# Mutating a nanobody against an SLT domain protein

The target was a transglycosylase SLT domain-containing protein from an Opitutae bacterium, and the sequence used may represent just one of its domains.

Target sequence: MRGVYRIRWVAFAMASALLVSCGSVDRGHRYIPAKKVWTKVKKESAKHGLDAHFVYAICHAESSLDANAETSVARGIMQLTEAAWKDVSKRHYRLAFNWEINVETGTSYLGKLKGMLERANHFSYPRLAASYRWGYSRLRKNGFLVSKLPTPRNKIYQKIFAGNIRPVKPPDN

Starting nanobody sequence: QVQLVESGGGLVQVGGSLRLSCVVSGSIFGLSLVGWYRQAPGKRREMVADIDFRGDTEYAGSVKGRFTISRDNAKKTSYLQMNNVKPEDTGVYYCRLENTADYWGQGTQVTVSS

In silico complex, binder last:
Amino acid sequence: MRGVYRIRWVAFAMASALLVSCGSVDRGHRYIPAKKVWTKVKKESAKHGLDAHFVYAICHAESSLDANAETSVARGIMQLTEAAWKDVSKRHYRLAFNWEINVETGTSYLGKLKGMLERANHFSYPRLAASYRWGYSRLRKNGFLVSKLPTPRNKIYQKIFAGNIRPVKPPDN
Amino acid sequence: QVQLVESGGGLVQVGGSLRLSCVVSGSIFGLSLVGWYRQAPGKRREMVADIDFRGDTEYAGSVKGRFTISRDNAKKTSYLQMNNVKPEDTGVYYCRLENTADYWGQGTQVTVSS
């Protein structure tokens, strides 16, 4: 038996959703101010020994800081899938639209991916981005060579894969 | 424990269709790369298709446009829809689950007859 990952911890905090009873309100986008996101990213990145500029760039690449960003499989500022969420959090996945919890959880997931890459003796920020965008398994299958993975259309990811791990300038303090 | 169980193999006529299933026990399915591989007698095992955790797919050139891989994370199941099958599609088809480790199913035989 090669490996089984188990995460067991039980603590749920009930998050109060702001109730908006406006009838036909369009809830398409909710862009969070860059200064607020940068402040949160610095705090969360420090907990995991991650470059905060890199984490900030991932937030931009995944959602342009839209807390309501959603695909059929991913939610929020860092576009977390339910599987990635549950791998590092016991909170209910509906909280993935809470931008602070999303950034906390997504940065935690990046921290876990960093640890996996370090244990494999293959850590680099381009490889961390590749693990986040394409999955650790697909990167590993390709010998940890980012150049063997599909080129993403997203220009921020393109810059990171080319070695510019800080392609987005954060706002001034 | 992680176990993979393939089903749906069998005899199919040239030009016909067949759907393979791979049911996975265990908690690692949702983040894993899921793949289908095949091995014909006297040949090495080759990749047919894979699908990652975000649903992005890759196909071997010999099956592109004829085969479709999918996954259902709620059911921890991957499907390989095989359309317009050819004699060279004959072989044992294996499901593979990748994360930090590799897991393989026992295989299911597909035989394409004229």
């Amino acid at each position: 038996m090669r490996g089984v990952y188990r995460i067991r911890w039980v603590a749920f905090a009930m998050a109060s959703a702001l109730l908006v009873s406006c009838g036909s309100v369009d809830r398409g986008h909710r862009y969070i101010p860059a200064k607020k996101v940068w402040t949160k990213v610095k705090k969360e990145s420090a907990k995991h020994g991650l470059d905060a500029h890199f984490v900030y760039a991932i937030c931009h690449a995944e959602s342009s800081l839209d807390a309501n960003a959603e695909t059929s499989v991913a939610r929020g500022i860092m576009q977390l899938t339910e599987a990635a969420w549950k791998d590092v959090s016991k909170r209910h996945y509906r909280l993935a639209f809470n931008w602070e919890i999303n950034v906390e959880t997504g940065t935690s997931y990046l921290g876990k991916l960093k640890g996996m890459l370090e244990r494999a003796n293959h850590f680099s920020y381009p490889r961390l981005a590749a693990s986040y965008r394409w999955g650790y398994s697909r990167l590993r299958k390709n010998g940890f060579l980012v150049s063997k993975l599909p080129t993403p259309r997203n220009k921020i990811y393109q810059k990171i894969f080319a070695g510019n791990i800080r392609p987005v300038k954060p706002p001034d303090n | 424990q992680v176990q993979l169980v393939e089903s749906g193999g069998g005899l199919v006529q040239v030009g016909g269709s067949l759907r393979l299933s791979c049911v996975v026990s265990g908690s690692i399915f949702g983040l894993s790369l899921v793949g289908w591989y095949r091995q014909a007698p006297g040949k090495r095992r080759e990749m047919v298709a894979d699908i990652d955790f975000r649903g992005d797919t890759e196909y071997a050139g010999s099956v592109k446009g004829r085969f479709t891989i999918s996954r259902d994370n709620a059911k921890k199941t991957s499907y390989l829809q095989m359309n317009n099958v050819k004699p060279e599609d004959t072989g044992v088809y294996y499901c593979r689950l990748e994360n930090t480790a590799d897991y393989w199913g026992q295989g299911t035989q597909v035989t394409v007859s004229s």

The site examined here was largely helical. It included target E62, the stretch from V73 to D87, Y109 and M116, and a run of aromatic and basic residues between S131 and K141. Residues are numbered sequentially along each chain, without an antibody numbering scheme.

Every structure and every effect on binding described here was computed, and none was measured. Each candidate carried mutations in the nanobody's complementarity-determining regions (CDRs) and was compared with the baseline, the best design up to that point. The first baseline was the starting nanobody, which could not be placed reliably on the target.

## The CDR loops

The first candidate combined S27->N and I28->L in CDR1 with T100->N in CDR3, and was predicted to weaken binding. These were modest changes: two small hydroxyl-bearing side chains became amides, and leucine replaced its isomer. Neither the candidate nor the baseline had a dependable binding mode, so contacts could not explain the difference. The mutations were dropped.

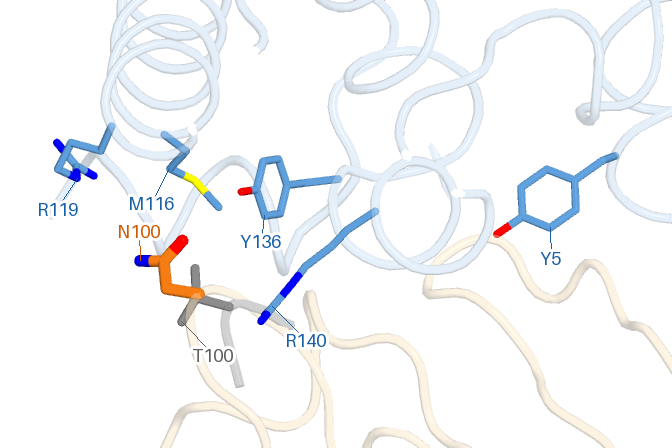
T100->N is shown near target M116, Y136 and R140, with the old side chain in gray, the new one in orange and target residues in blue. Each close-up shows one of several predicted models, with close polar atoms joined by dashes; the text goes by what most predictions agree on, which may be fewer bonds.

L31->K in CDR1, together with E98->I and A101->L in CDR3, was predicted to weaken binding. The set added a positive charge, removed a negative one and placed more hydrophobic bulk in CDR3. The position of the nanobody remained uncertain, so no particular interaction could be blamed, and the baseline stayed as it was.

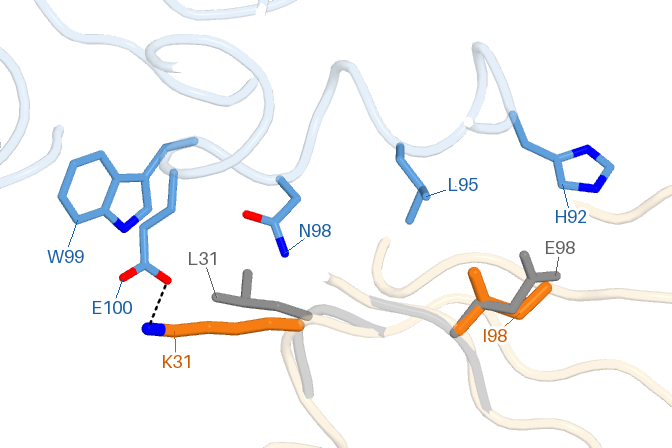
L31->K and E98->I are shown with target H92, L95, N98, W99 and E100, with the old binder superposed on the new pose.

Weaker binding was predicted for D50->E, a single mutation in CDR2. Glutamate preserved the negative charge but carried it one methylene group farther from the backbone. With no trustworthy complex before or after the change, the structural cause was unknown. Aspartate was retained.

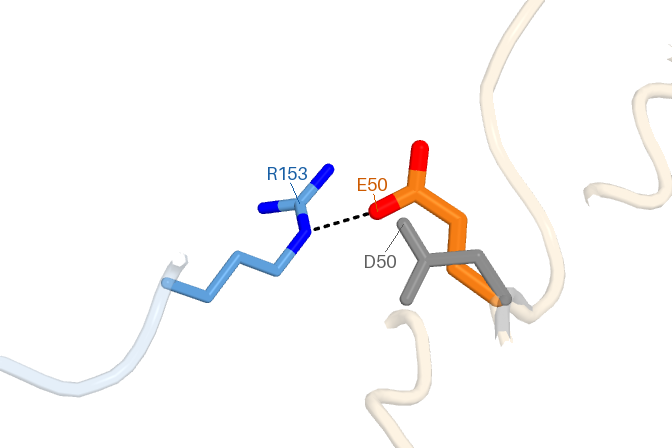
D50->E is shown near target R153, with the old binder superposed on the new pose.

G30->F, in CDR1, was predicted to strengthen binding. The nanobody now adopted a defined position on the target, although the new phenyl ring only grazed target A83. So slight a contact hardly explained the gain. Replacing glycine restricts a backbone, and the mutation may have acted through the shape of the loop. This candidate became the baseline.

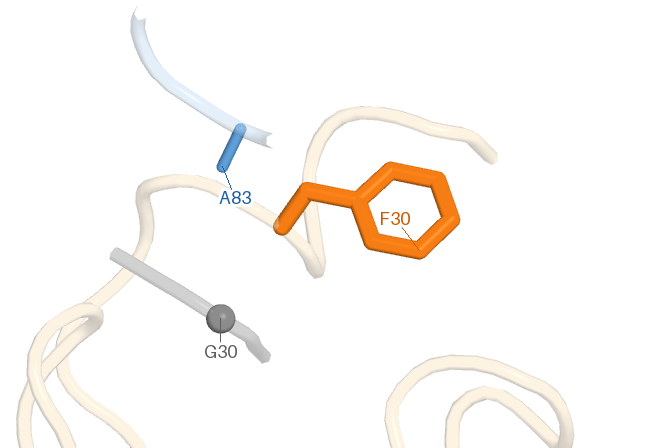
G30->F is shown beside target A83.

## CDR2 and neighboring contacts

The next candidate carried F53->H and E58->D in CDR2 and D102->E in CDR3, and was predicted to weaken binding greatly. In the baseline, binder F53 lay against target T81 and G135. Binder E58 touched target R2 and formed a salt bridge with target R138, while binder D102 paired with target R140.

The mutations made the ring smaller and more polar and altered the reach of both acids, and the candidate could no longer be positioned reliably. Any of the three might have been responsible. None was kept.

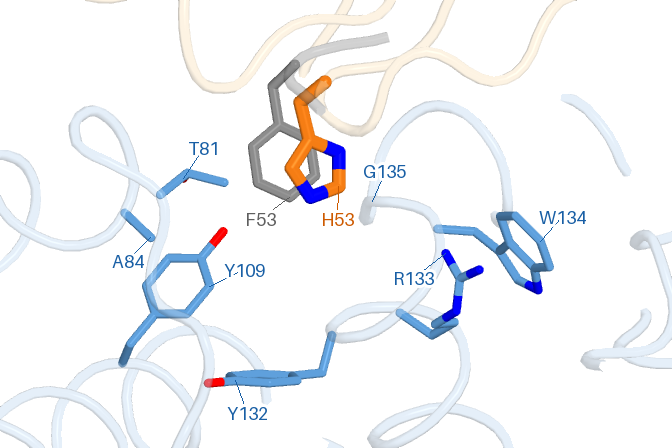
F53->H is shown among target T81, Y132, W134 and G135.

R54->Y, in CDR2, was predicted to weaken binding sharply. The arginine had formed a salt bridge with target E62 and a hydrogen bond to the backbone of target Y132, despite lying near the positive charge of target R133. With tyrosine, the model lost its defined binding mode. A neutral, rigid ring probably could not replace a long, positively charged side chain reaching toward an acid, and arginine stayed.

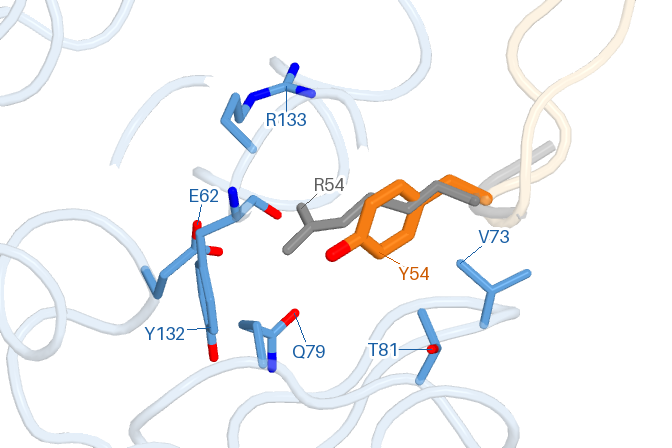
R54->Y is shown near target E62, Y132 and R133, with the variant superposed on the earlier pose.

Combining L33->D in CDR1, E58->W in CDR2 and D102->G in CDR3 was predicted to weaken binding severely. Binder L33 had rested against target S137, R138 and K141. Arginine and lysine have hydrocarbon stems beneath their charged tips, so a leucine can be a suitable neighbor even on a basic surface.

The candidate gave up this nonpolar side chain along with the acids that had paired with target R138 and R140. No reliable complex remained. The individual costs could not be separated, and the set was discarded.

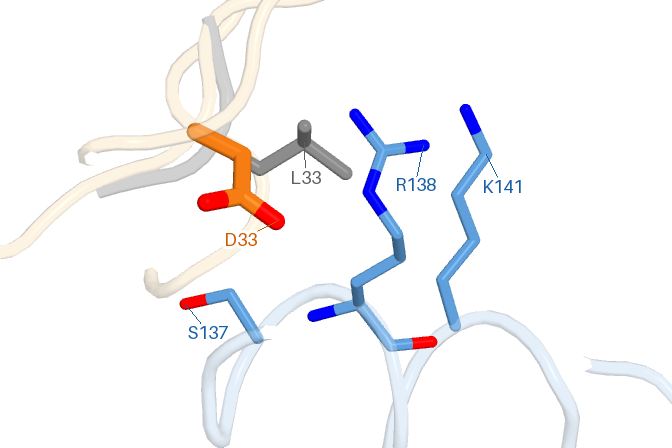
L33->D is shown beside target S137, R138 and K141, with the variant superposed on the earlier pose.

For F53->S alone, the prediction was much weaker binding. This CDR2 phenylalanine had covered target T81 and G135, and with serine the nanobody's placement became uncertain. Glycine has no side chain and can leave room for a ring to lie close to the backbone. Serine was probably too small to fill that space, so the baseline kept F53.

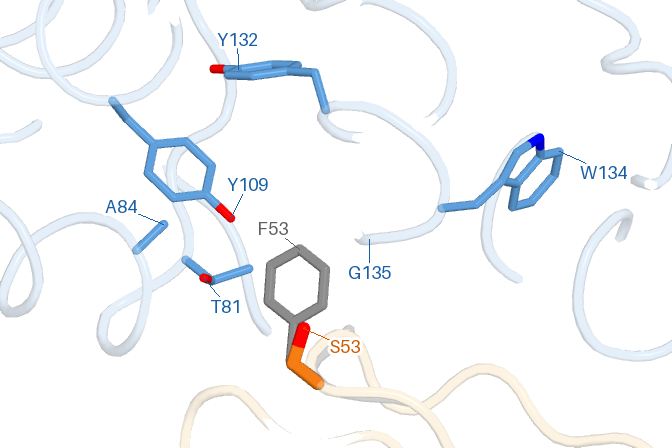
F53->S is shown near target T81, W134 and G135, with the variant superposed on the earlier pose.

## Around target R140 and K141

N99->Y, in CDR3, was predicted to strengthen binding. The asparagine had made a backbone hydrogen bond with target R140. Tyrosine preserved that bond and also reached target M116, whose flexible, nonpolar side chain suits an aromatic neighbor. Elsewhere, the salt bridge between binder D56 and target R133 was lost. The added packing apparently outweighed this loss, and Y99 joined F30 in the baseline.

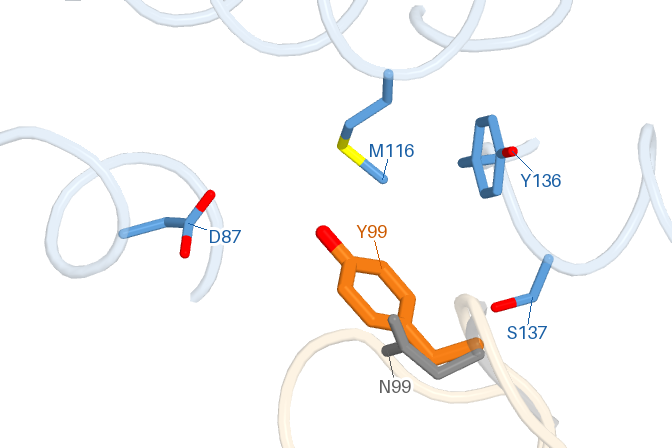
N99->Y is shown with target D87, M116, Y136 and S137.

D102->E, now tested alone in CDR3, was predicted to weaken binding substantially. Aspartate had formed a salt bridge with target R140, whereas glutamate made only marginal contact with it. Binder E98 switched its salt bridge from target K141 to R140. Binder Y37, in the framework, lost its hydrogen bond to target K141, and binder T100 came away from target Y136.

A new contact between binder L31 and target Y109 did not compensate. The longer acid seemed to have disturbed a whole network, which illustrates why conserving charge need not conserve an interaction. D102 was retained.

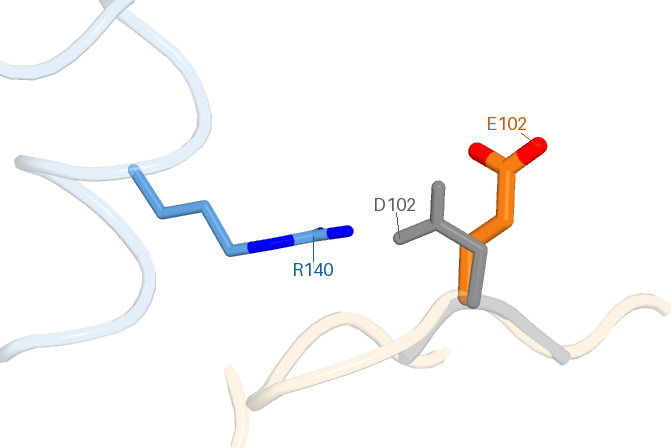
D102->E is shown beside target R140.

A large loss of binding was predicted for L33->V in CDR1. Leucine had nestled against target R138 and K141, and the valine variant had no well-defined position on the target. Valine is also hydrophobic, but it is shorter and branches next to the backbone. The result suggested that this position depended on reach and shape as well as nonpolar character. The baseline was unchanged.

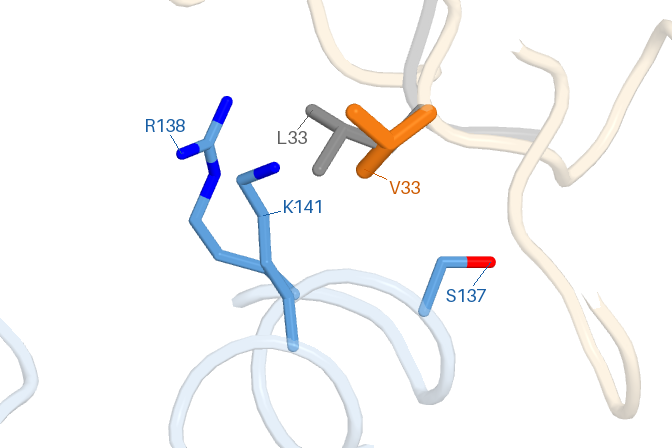
L33->V is shown near target S137, R138 and K141, with the variant superposed on the earlier pose.

## The CDR1 and CDR2 surface

A candidate with I28->T and F30->G in CDR1 and F53->Y in CDR2 was predicted to strengthen binding greatly. Position 28 made no consistent contact with either side chain. Position 30, restored to its original glycine, still only brushed target A83. Binder Y53 kept the contacts with target T81 and G135, added packing against target W134 and formed a hydrogen bond to the backbone of target Y132.

Beyond the mutated positions, binder L31 gained contact with target A84, and salt bridges appeared between binder R54 and target E62 and between binder D56 and target R133. A tyrosine that preserved the ring while adding a hydrogen-bonding group was a plausible source of the gain, but no candidate isolated it. F30 was evidently dispensable in this combination. The new baseline carried T28, G30, Y53 and Y99.

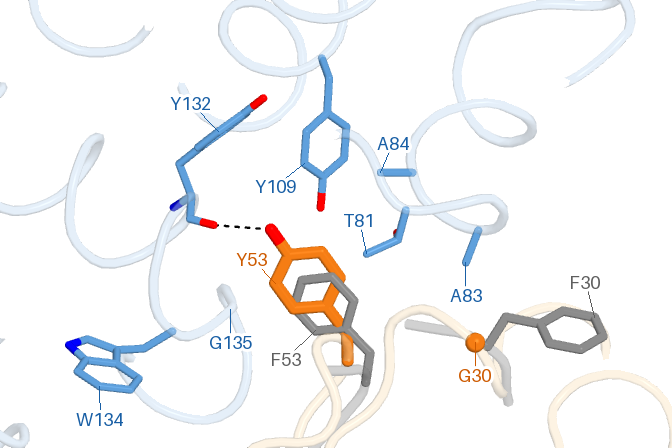
F53->Y and F30->G are shown with target T81, A83, Y132, W134 and G135.

L31->I in CDR1, I51->E in CDR2 and Y99->F in CDR3 were together predicted to weaken binding considerably. Isoleucine met target A83, A84 and D87 as leucine had, and position 51 remained at the fringe of target R138. Binder F99 still touched target M116, but the backbone hydrogen bond with target R140 disappeared. Binder D56 also lost its packing against target W134 and its backbone hydrogen bond with target R138.

These losses suggested small shifts in the loops, although the contacts did not identify which mutation caused them. All three were dropped.

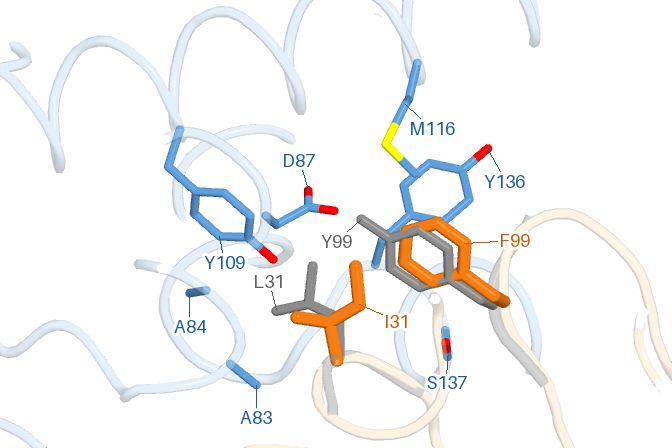
L31->I and Y99->F are shown with target A83, A84, D87 and M116, with the old binder superposed on the new pose.

R54->Y was tried again, this time next to Y53 in CDR2, and was predicted to weaken binding sharply. It removed the arginine that paired with target E62 and hydrogen-bonded to the backbone of target Y132, and the complex became uncertain. The same result on two baselines supported the inference that these interactions outweighed any repulsion from target R133. R54 stayed.

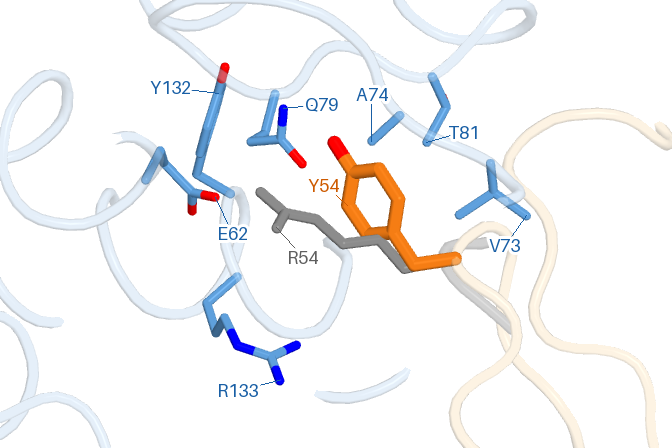
R54->Y is shown with target E62, Q79, Y132 and R133, with the variant superposed on the earlier pose.

Three adjacent CDR2 mutations, D52->N, Y53->H and R54->Q, were predicted to weaken binding severely. Binder D52 had lain against target R138 and formed a salt bridge with it, Y53 had covered target T81, W134 and G135, and R54 had paired with target E62. The replacements could still form hydrogen bonds, but the amides lacked charge and histidine offered a smaller ring. The nanobody could not be placed with confidence, and the loss could not be assigned to one change. The baseline was kept.

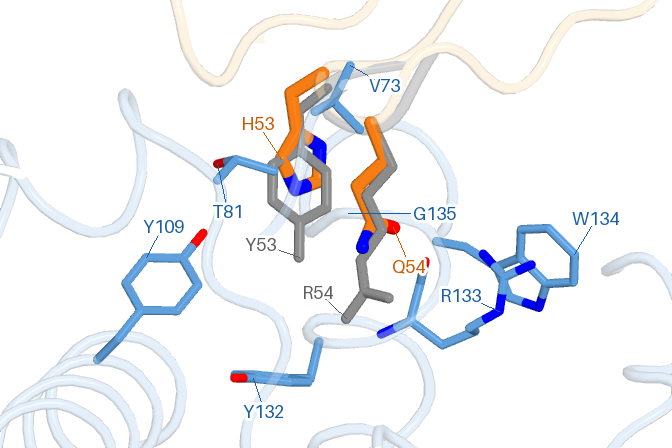
Y53->H and R54->Q are shown near target T81, Y132, R133 and W134, with the variant superposed on the earlier pose.

With L33->M in CDR1 and D50->R and R54->G in CDR2, binding was predicted to be far weaker. Binder D50 had formed salt bridges with target R138 and K141, the same residues that binder L33 rested against. Arginine at position 50 would be expected to repel them, while methionine changed the shape of the adjoining nonpolar contact. Glycine at position 54 left no side chain to reach target E62. No dependable binding mode emerged, and the set was rejected without its effects being separated.

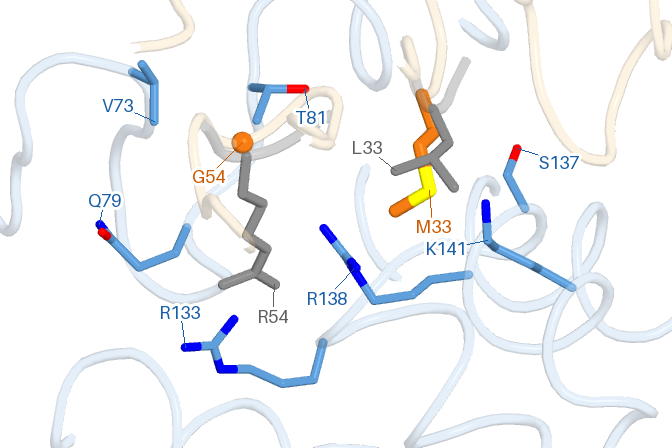
R54->G and L33->M are shown with target Q79, R133, R138 and K141, with the variant superposed on the earlier pose.

## The complete interface

The best design overall differed from the starting nanobody by I28->T, F53->Y and N99->Y. It had a confidently modelled interface and was predicted to bind far more strongly than the start.

Final nanobody sequence: QVQLVESGGGLVQVGGSLRLSCVVSGSTFGLSLVGWYRQAPGKRREMVADIDYRGDTEYAGSVKGRFTISRDNAKKTSYLQMNNVKPEDTGVYYCRLEYTADYWGQGTQVTVSS

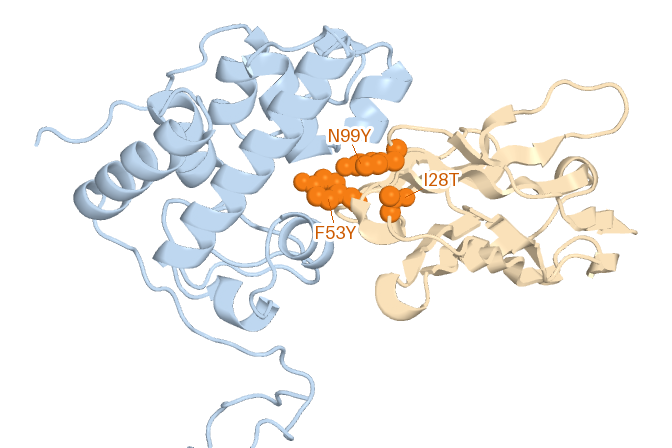
The whole final complex is shown with the target in pale blue, the binder in pale orange and the side chains that differ from the start as orange spheres.

The predictions favored a binder that met the target's basic residues with accurately placed acids. Binder D50, D52 and E58 surrounded target R138, D50 and E98 paired with target K141, D56 with target R133, and D102 with target R140. Framework Y37 added a hydrogen bond to target K141. In the opposite charge pairing, target E62 was served by arginine at binder position 54.

Among these charges, the preferred design placed leucine at position 33 against target R138 and K141, and leucine at position 31 against target A83, A84 and D87. Tyrosine at position 53 supplied a ring for target T81, W134 and G135 and a hydrogen bond to target Y132. Tyrosine at position 99 reached target M116, while T100 lay against target Y136. Positions 28 and 30 contributed little direct contact.

The clearest changes to avoid, according to the single-mutation predictions, were lengthening the acids at positions 50 and 102, shortening L33 to valine, replacing the ring at position 53 with serine, and exchanging R54 for tyrosine. On this target, the models favored side chains matched to their partners in length and shape as well as in charge.